Shaping a nanobody against a cyanobacterial regulator

The target is a putative transcriptional regulator from Cyanobacteriota, or possibly one domain of it. Its binding site spans helices and loops, mixing charged residues, many of them acidic, with hydrophobic ones.

Target sequence: MPQESDKRLTPADLRQRTGLTQVHFAISIGKSPSTITKWEARSSLPRGTPSEIKRMCEAYKCTLDELIEAFEGIDIEPE

Starting nanobody sequence: QVQLQESGGGLVQPGGSLRLSCAASGRTENAYRVSWFRQAPGKEREFVAVAYLTTGITFYADSVQGRFTVSRDDAKNTVYLQMNSLKPEDTAVYYCAIRVRGRGGRYPTYWGQGTQVTVSA

Backbone model:
Amino acid sequence: MPQESDKRLTPADLRQRTGLTQVHFAISIGKSPSTITKWEARSSLPRGTPSEIKRMCEAYKCTLDELIEAFEGIDIEPE
Amino acid sequence: QVQLQESGGGLVQPGGSLRLSCAASGRTENAYRVSWFRQAPGKEREFVAVAYLTTGITFYADSVQGRFTVSRDDAKNTVYLQMNSLKPEDTAVYYCAIRVRGRGGRYPTYWGQGTQVTVSA
């Protein structure tokens, strides 16, 4: 199969669509700005309860599928 | 299972425009991403465009940026690729692909059959 796009949905894409800076977005979901910075640098993945993950989807205004794509990429499915 | 049918291809002169359609049927409610790819003779299939259906975020290959636009009609369950300022190097078979949330944490991709676009003087 051909490779999917080199241009992939990223956590930064999701946040930037909200119009909020990293600092303001972090406040909106009860996280530190450094947490958002680490997510967008791909140096950590979000961890949390299902309700915390739901709040992330609400804040980003995305589906869980889009959230997973943004944070984990195309290779999230085992073969 | 999802079935895709591309249409709208044809022969067009350089500088012309075409609009491709990708009509989806079957279990499409879990679709979250639609992509367009193309394959010219003797070349590997290459990415053209992607649209994420809920956020509306789109990306385009550098070679088509500013000339091609993805749009959709949710009522018709159809995605479009508007191709403007066509060049001979855009000649290819164009495919749409849809990624859906499947079972067991899988995200299978379904492909259409392709539609030929030929740009020549």

Each chain is numbered sequentially, without an antibody numbering scheme. All structures and binding outcomes here are computational estimates, and none has been measured.

The first mutant changes binder threonine 55 to aspartate and arginine 101 to asparagine. Thr55, in the binding loop CDR2, touches target Arg17, Cys62 and Glu66, while Arg101, in CDR3, forms a salt bridge with target Asp65. This binder is predicted to underperform the running best, here the starting design. No reliable pose emerges, but added negative charge and a lost salt bridge may both suit this acidic patch poorly.

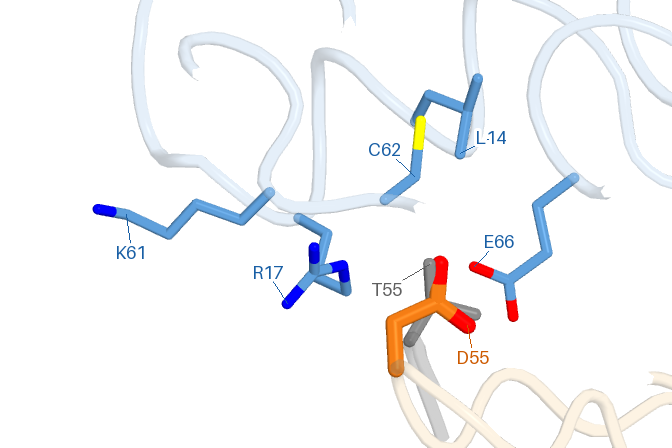
Threonine 55 (gray) to aspartate (orange) is overlaid on the earlier pose, with target Arg17, Cys62 and Glu66 in blue. Here and below, any dashes link polar atoms that lie close in one sampled model; the text follows the consensus of the predictions, so the two can differ.

Next come tyrosine 32 to asparagine and arginine 106 to lysine. Tyr32, in CDR1, rests against target Asp65 and Glu69, and Arg106, in CDR3, against target Glu77. Following these mutations, the target is expected to be bound less well. The pose is uncertain, though losing the aromatic ring could cost packing.

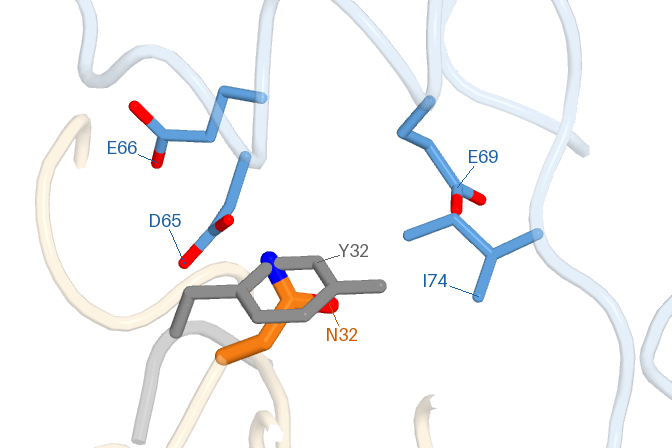
Tyrosine 32 to asparagine is shown with target Asp65 and Glu69.

Isoleucine 57 to arginine and phenylalanine 59 to tyrosine alter two CDR2 residues that both cover target Leu9 and Asp13. As a result, much predicted affinity is lost. The binder cannot be placed confidently, so a penalty for putting charge against the leucine is only conjecture.

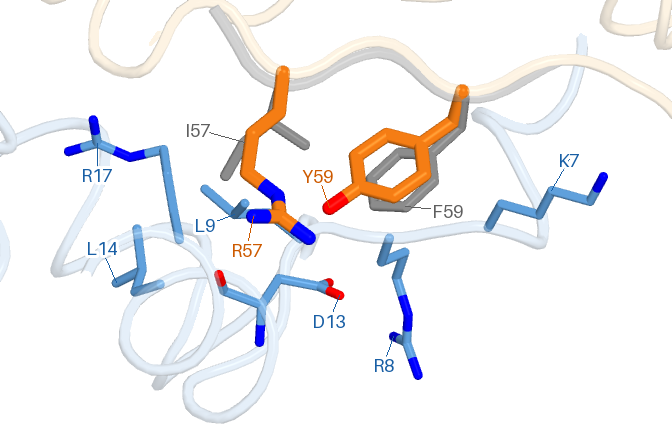
Isoleucine 57 to arginine and phenylalanine 59 to tyrosine are overlaid on the earlier pose near target Leu9 and Asp13.

Threonine 55 to lysine, beside target Arg17 and Glu66, is paired with tyrosine 107 to asparagine. Tyr107, in CDR3, packs against and hydrogen-bonds to target Asp65 and Glu77. Should both be made, recognition is expected to deteriorate sharply. With no dependable pose, neither mutation can be singled out.

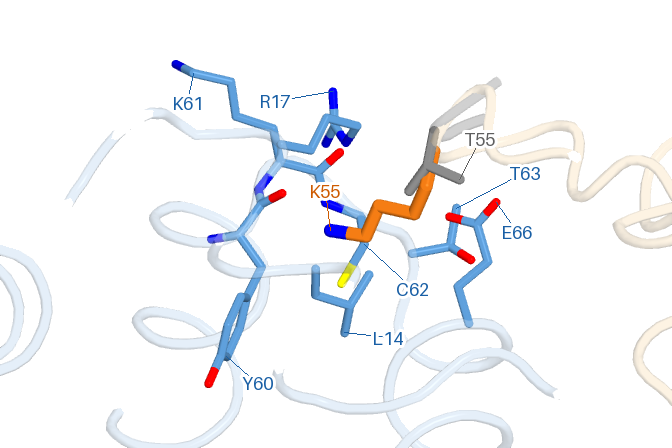
Threonine 55 to lysine is overlaid on the earlier pose near target Arg17 and Glu66.

Threonine 55 to valine, made alone, exchanges a hydroxyl for a methyl beside target Arg17, Cys62 and Glu66. The prediction flags an affinity gain, and the mutation is kept. Val55 gives up the side-chain hydrogen bond to target Glu66, but reaches target Leu14 and bonds through its backbone to target Arg17 and Glu66. Despite the surrounding charges, this spot seems to suit a small hydrophobic group.

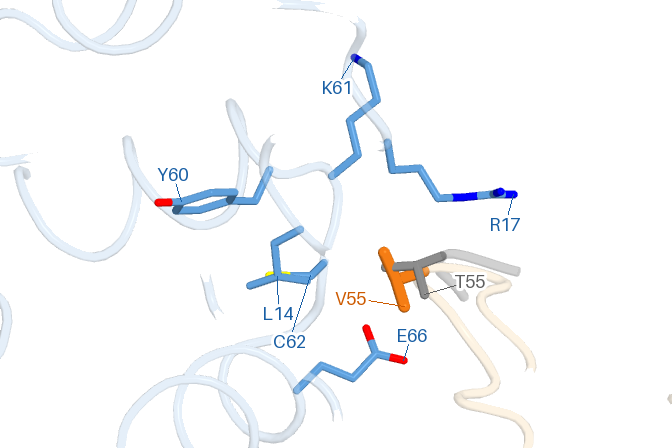
Threonine 55 to valine is shown with target Leu14, Arg17 and Cys62.

Glutamate 29 to serine in CDR1 and proline 108 to tyrosine in CDR3 replace residues without lasting target contacts. In this mutant, the modelled interaction is favoured, and both mutations carry forward. Tyr108 lies against target Glu77, Tyr107 gains a backbone-to-backbone hydrogen bond with that residue, and binder Tyr32 reaches target Ile74. Better loop packing may be responsible, although removing a negative charge could also help.

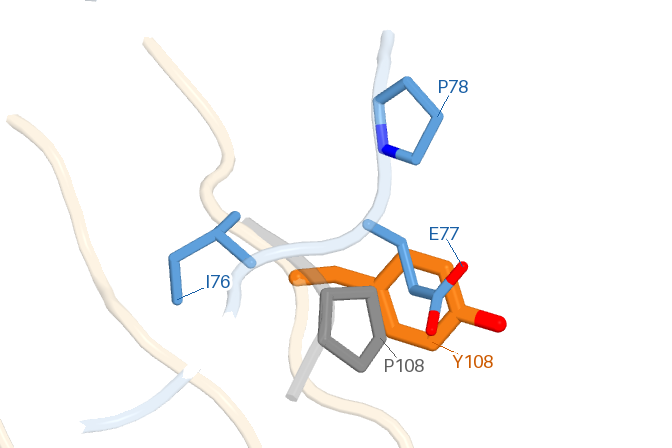
Proline 108 to tyrosine is shown with target Ile76, Glu77 and Pro78.

Leucine 53 to threonine accompanies tyrosine 107 to tryptophan. The Leu53 backbone, in CDR2, bonds to target Glu66, while Tyr107 bonds to target Asp65 and touches target Ile74. This binder is predicted to fall far short of the running best. Thr53 only grazes the glutamate, and Trp107 keeps its packing but loses the bond to the aspartate. Either missing hydrogen bond could matter.

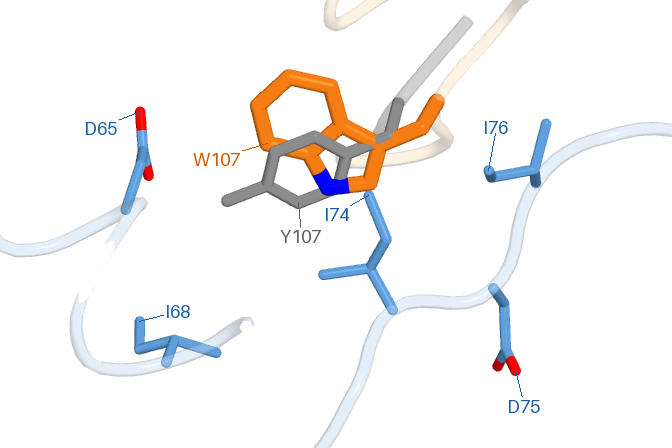
Tyrosine 107 to tryptophan is shown with target Asp65 and Ile74.

The next mutant combines valine 50 to threonine with arginine 103 to glycine. Val50, in CDR2, brushes target Lys7, and Arg103, in CDR3, has no stable contact. Following these mutations, the target is expected to be bound about as well as by the running best, and neither is kept. Neither new residue engages the target, which may explain the indifference.

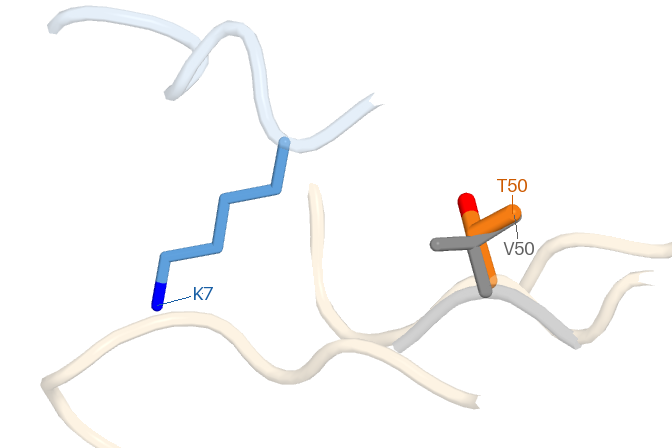
Valine 50 to threonine is shown with target Lys7.

Valine 50 to threonine, near target Lys7, returns with glycine 104 to aspartate, at a CDR3 position lacking steady contact. As a result, predicted affinity is gained, and both enter the running best. Neither new residue holds on to the target, so the contacts leave this gain unexplained.

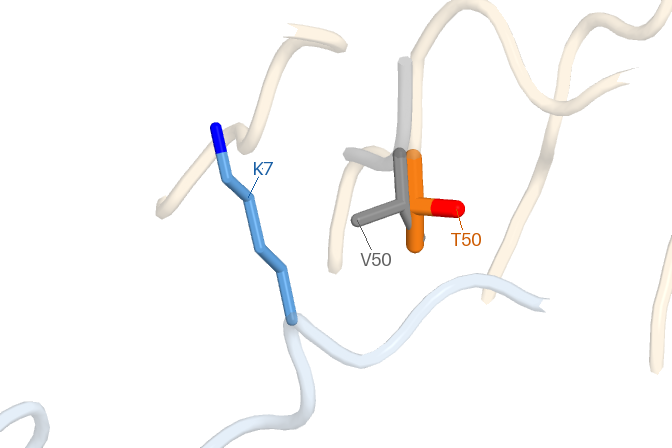
Valine 50 to threonine appears beside target Lys7.

Tyrosine 32 to histidine shrinks a ring that now touches target Asp65, Glu66, Glu69 and Ile74. Should it be made, modelled recognition will deteriorate greatly. His32 still hydrogen-bonds to target Glu69 but packs only against target Asp65. The breadth of the tyrosine therefore seems more valuable than that bond.

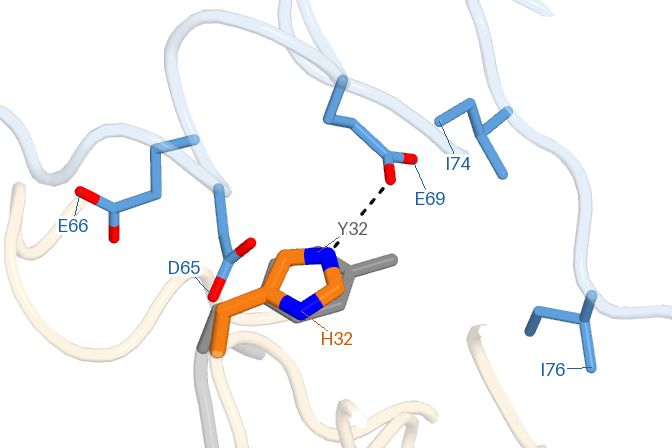
Tyrosine 32 to histidine is shown with target Asp65, Glu69 and Ile74.

Arginine 106 to leucine and tyrosine 107 to arginine change neighbours that together cover target Asp65, Ile74 and Glu77. The prediction flags a large affinity loss. Leu106 loses contact, while Arg107 abandons the tyrosine's partners for target Ile68 and a salt bridge with target Asp75. A new charge pair apparently cannot replace the original packing and hydrogen bonds.

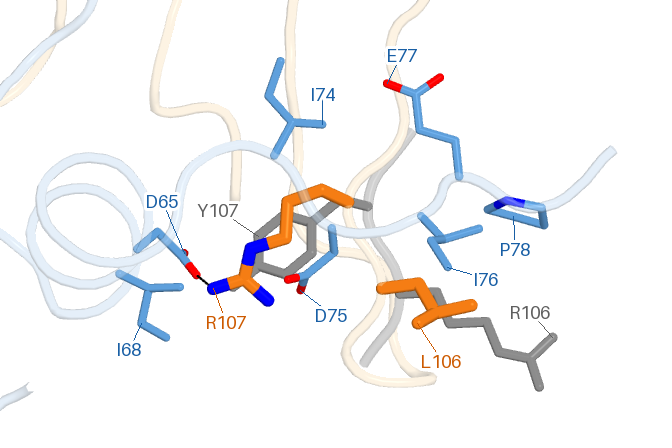
Arginine 106 to leucine and tyrosine 107 to arginine are shown with target Asp65, Asp75 and Glu77.

Tyrosine 32 to isoleucine removes the ring beside target Glu69 and Ile74, while valine 55 to threonine restores a hydroxyl near target Leu14. In this mutant, the modelled interaction is disfavoured. The pose shifts, Ile32 touches only target Asp65, and Thr55 misses the leucine. Reduced packing at either position is a plausible cause.

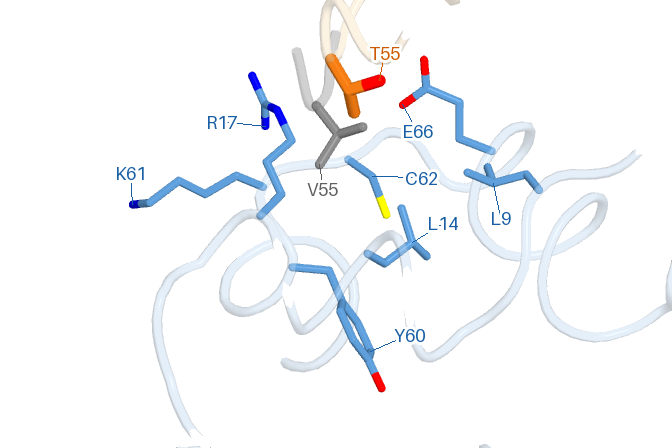
Valine 55 to threonine is shown with target Leu14, Arg17 and Glu66.

Threonine 109 to histidine enlarges a CDR3 residue that just reaches target Ile76. This binder is predicted to underperform the running best by a wide margin. His109 finds no steady partner, and contacts rearrange elsewhere, with binder Tyr32 losing target Glu66 and Ile74. The larger side chain may disturb how the loops sit.

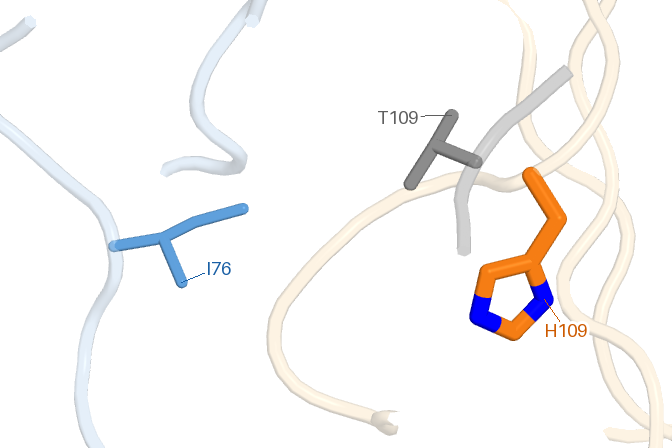
Threonine 109 to histidine is shown with target Ile76.

Tyrosine 32 to isoleucine now joins arginine 101 to tyrosine. Both original residues contact target Asp65, the arginine through a salt bridge. Following these mutations, the target is expected to be bound far less well. No trustworthy pose results, perhaps because ring packing and charge pairing are removed together.

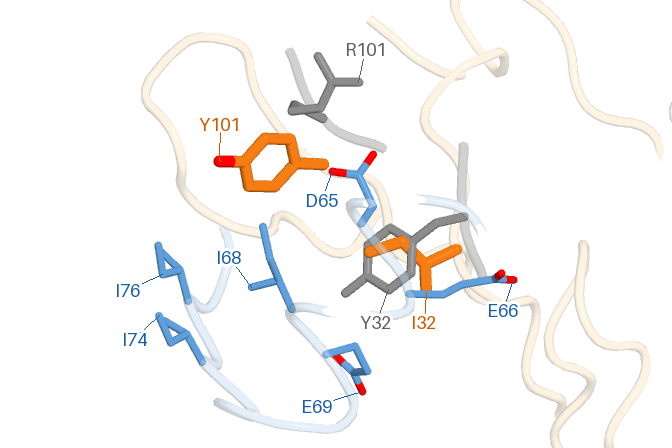
Tyrosine 32 to isoleucine and arginine 101 to tyrosine are shown with target Asp65 and Glu69.

Phenylalanine 59 to tyrosine is combined with threonine 109 to glycine. Phe59 lies across target Lys7, Arg8, Leu9 and Asp13, and Thr109 skims target Ile76. As a result of the pair, predicted affinity is gained, and both are kept. Tyr59 retains the packing and adds a hydrogen bond to target Asp13. Gly109 remains marginal, while binder Tyr107 gains target Ile76 and binder Tyr32 loses its hydrogen bond to target Glu69. The new hydroxyl, a freer CDR3 or both could account for the gain.

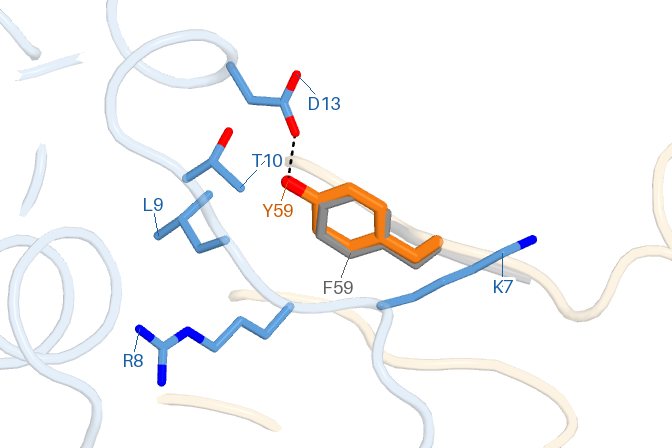
Phenylalanine 59 to tyrosine is shown with target Lys7, Leu9 and Asp13.

Isoleucine 57 to tyrosine replaces a branched side chain lying against target Leu9, Asp13 and Arg17. Should it be made, recognition is expected to deteriorate sharply. Tyr57 touches the same residues, so its contacts offer little explanation. The ring may fit awkwardly, since binder framework residue Phe47 loses target Lys7.

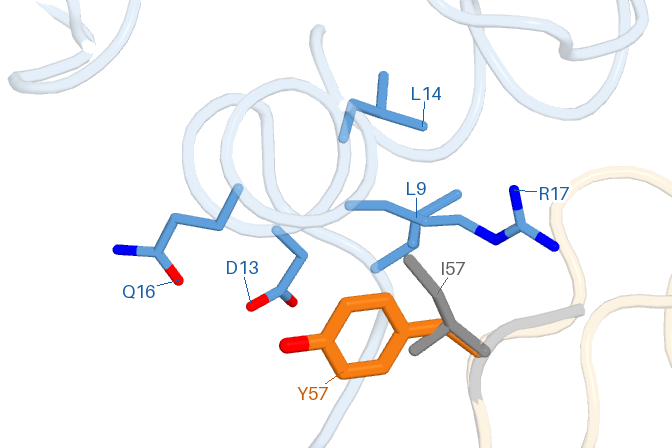
Isoleucine 57 to tyrosine is shown with target Leu9, Asp13 and Arg17.

Tyrosine 107 to lysine and tyrosine 108 to asparagine remove rings that together meet target Asp65, Ile74, Ile76 and Glu77. The prediction flags a large affinity loss. Lys107 makes only glancing contacts, and Asn108 makes none that last. Positive charge again seems a poor substitute for aromatic surface here.

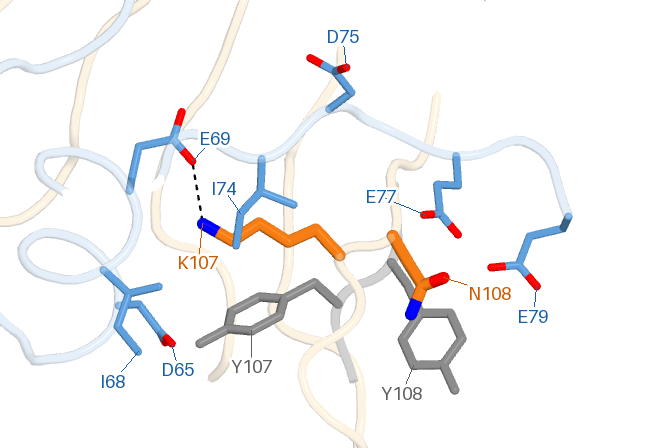
Tyrosine 107 to lysine and tyrosine 108 to asparagine are shown with target Asp65, Ile74 and Glu77.

Valine 55 to isoleucine comes with tyrosine 59 to phenylalanine. Val55 sits among target Leu9, Leu14, Cys62 and Glu66, and Tyr59 bonds to target Asp13. In this mutant, the modelled interaction is strongly disfavoured. Ile55 packs against target Arg17 in place of Leu9, and Phe59 cannot form the hydrogen bond. Extra bulk and the missing hydroxyl may each contribute.

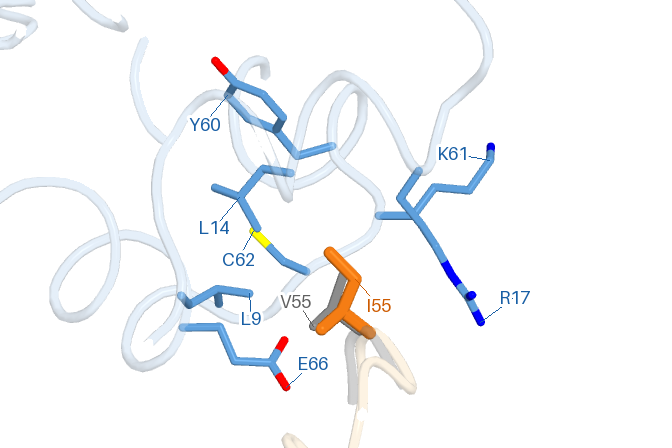
Valine 55 to isoleucine is shown with target Leu9, Leu14 and Arg17.

The best design overall carries Ser29, Thr50, Val55, Tyr59, Asp104, Tyr108 and Gly109. It has a confidently modelled interface and is predicted to bind far better than the starting nanobody.

Final sequence: QVQLQESGGGLVQPGGSLRLSCAASGRTSNAYRVSWFRQAPGKEREFVATAYLTVGITYYADSVQGRFTVSRDDAKNTVYLQMNSLKPEDTAVYYCAIRVRGRDGRYYGYWGQGTQVTVSA

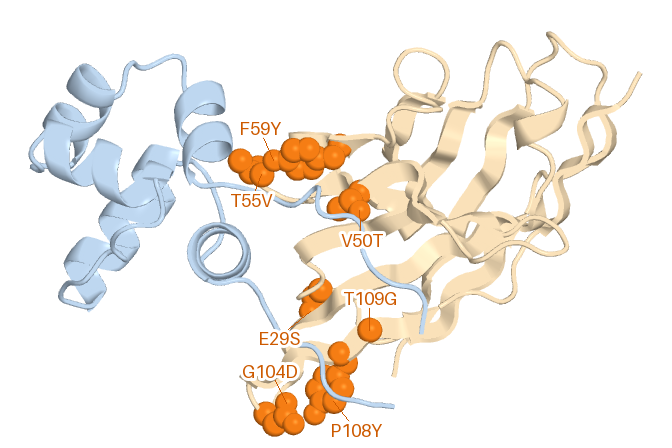
The final complex shows the target in pale blue and the binder in pale orange, with mutated side chains as orange spheres.

The predictions favour a binder whose CDR2 presents compact hydrophobic side chains, Val55 and Ile57, to the patch around target Leu9 and Leu14, with Tyr59 bonding to target Asp13. Around target Asp65 and the loop from Ile74 to Glu77, they favour tyrosines at binder positions 32, 107 and 108, supported by Arg101. Only Val55 yields a predicted gain in isolation, so the other adopted mutations share credit with their partners.

The predictions argue against a smaller residue at binder position 32, a bulky one at 57 or 109 and, on the evidence of paired mutations, charge at 55 or 107. Although the site is acidic, it appears to reward close packing and well-placed hydrogen bonds more than additional positive charge.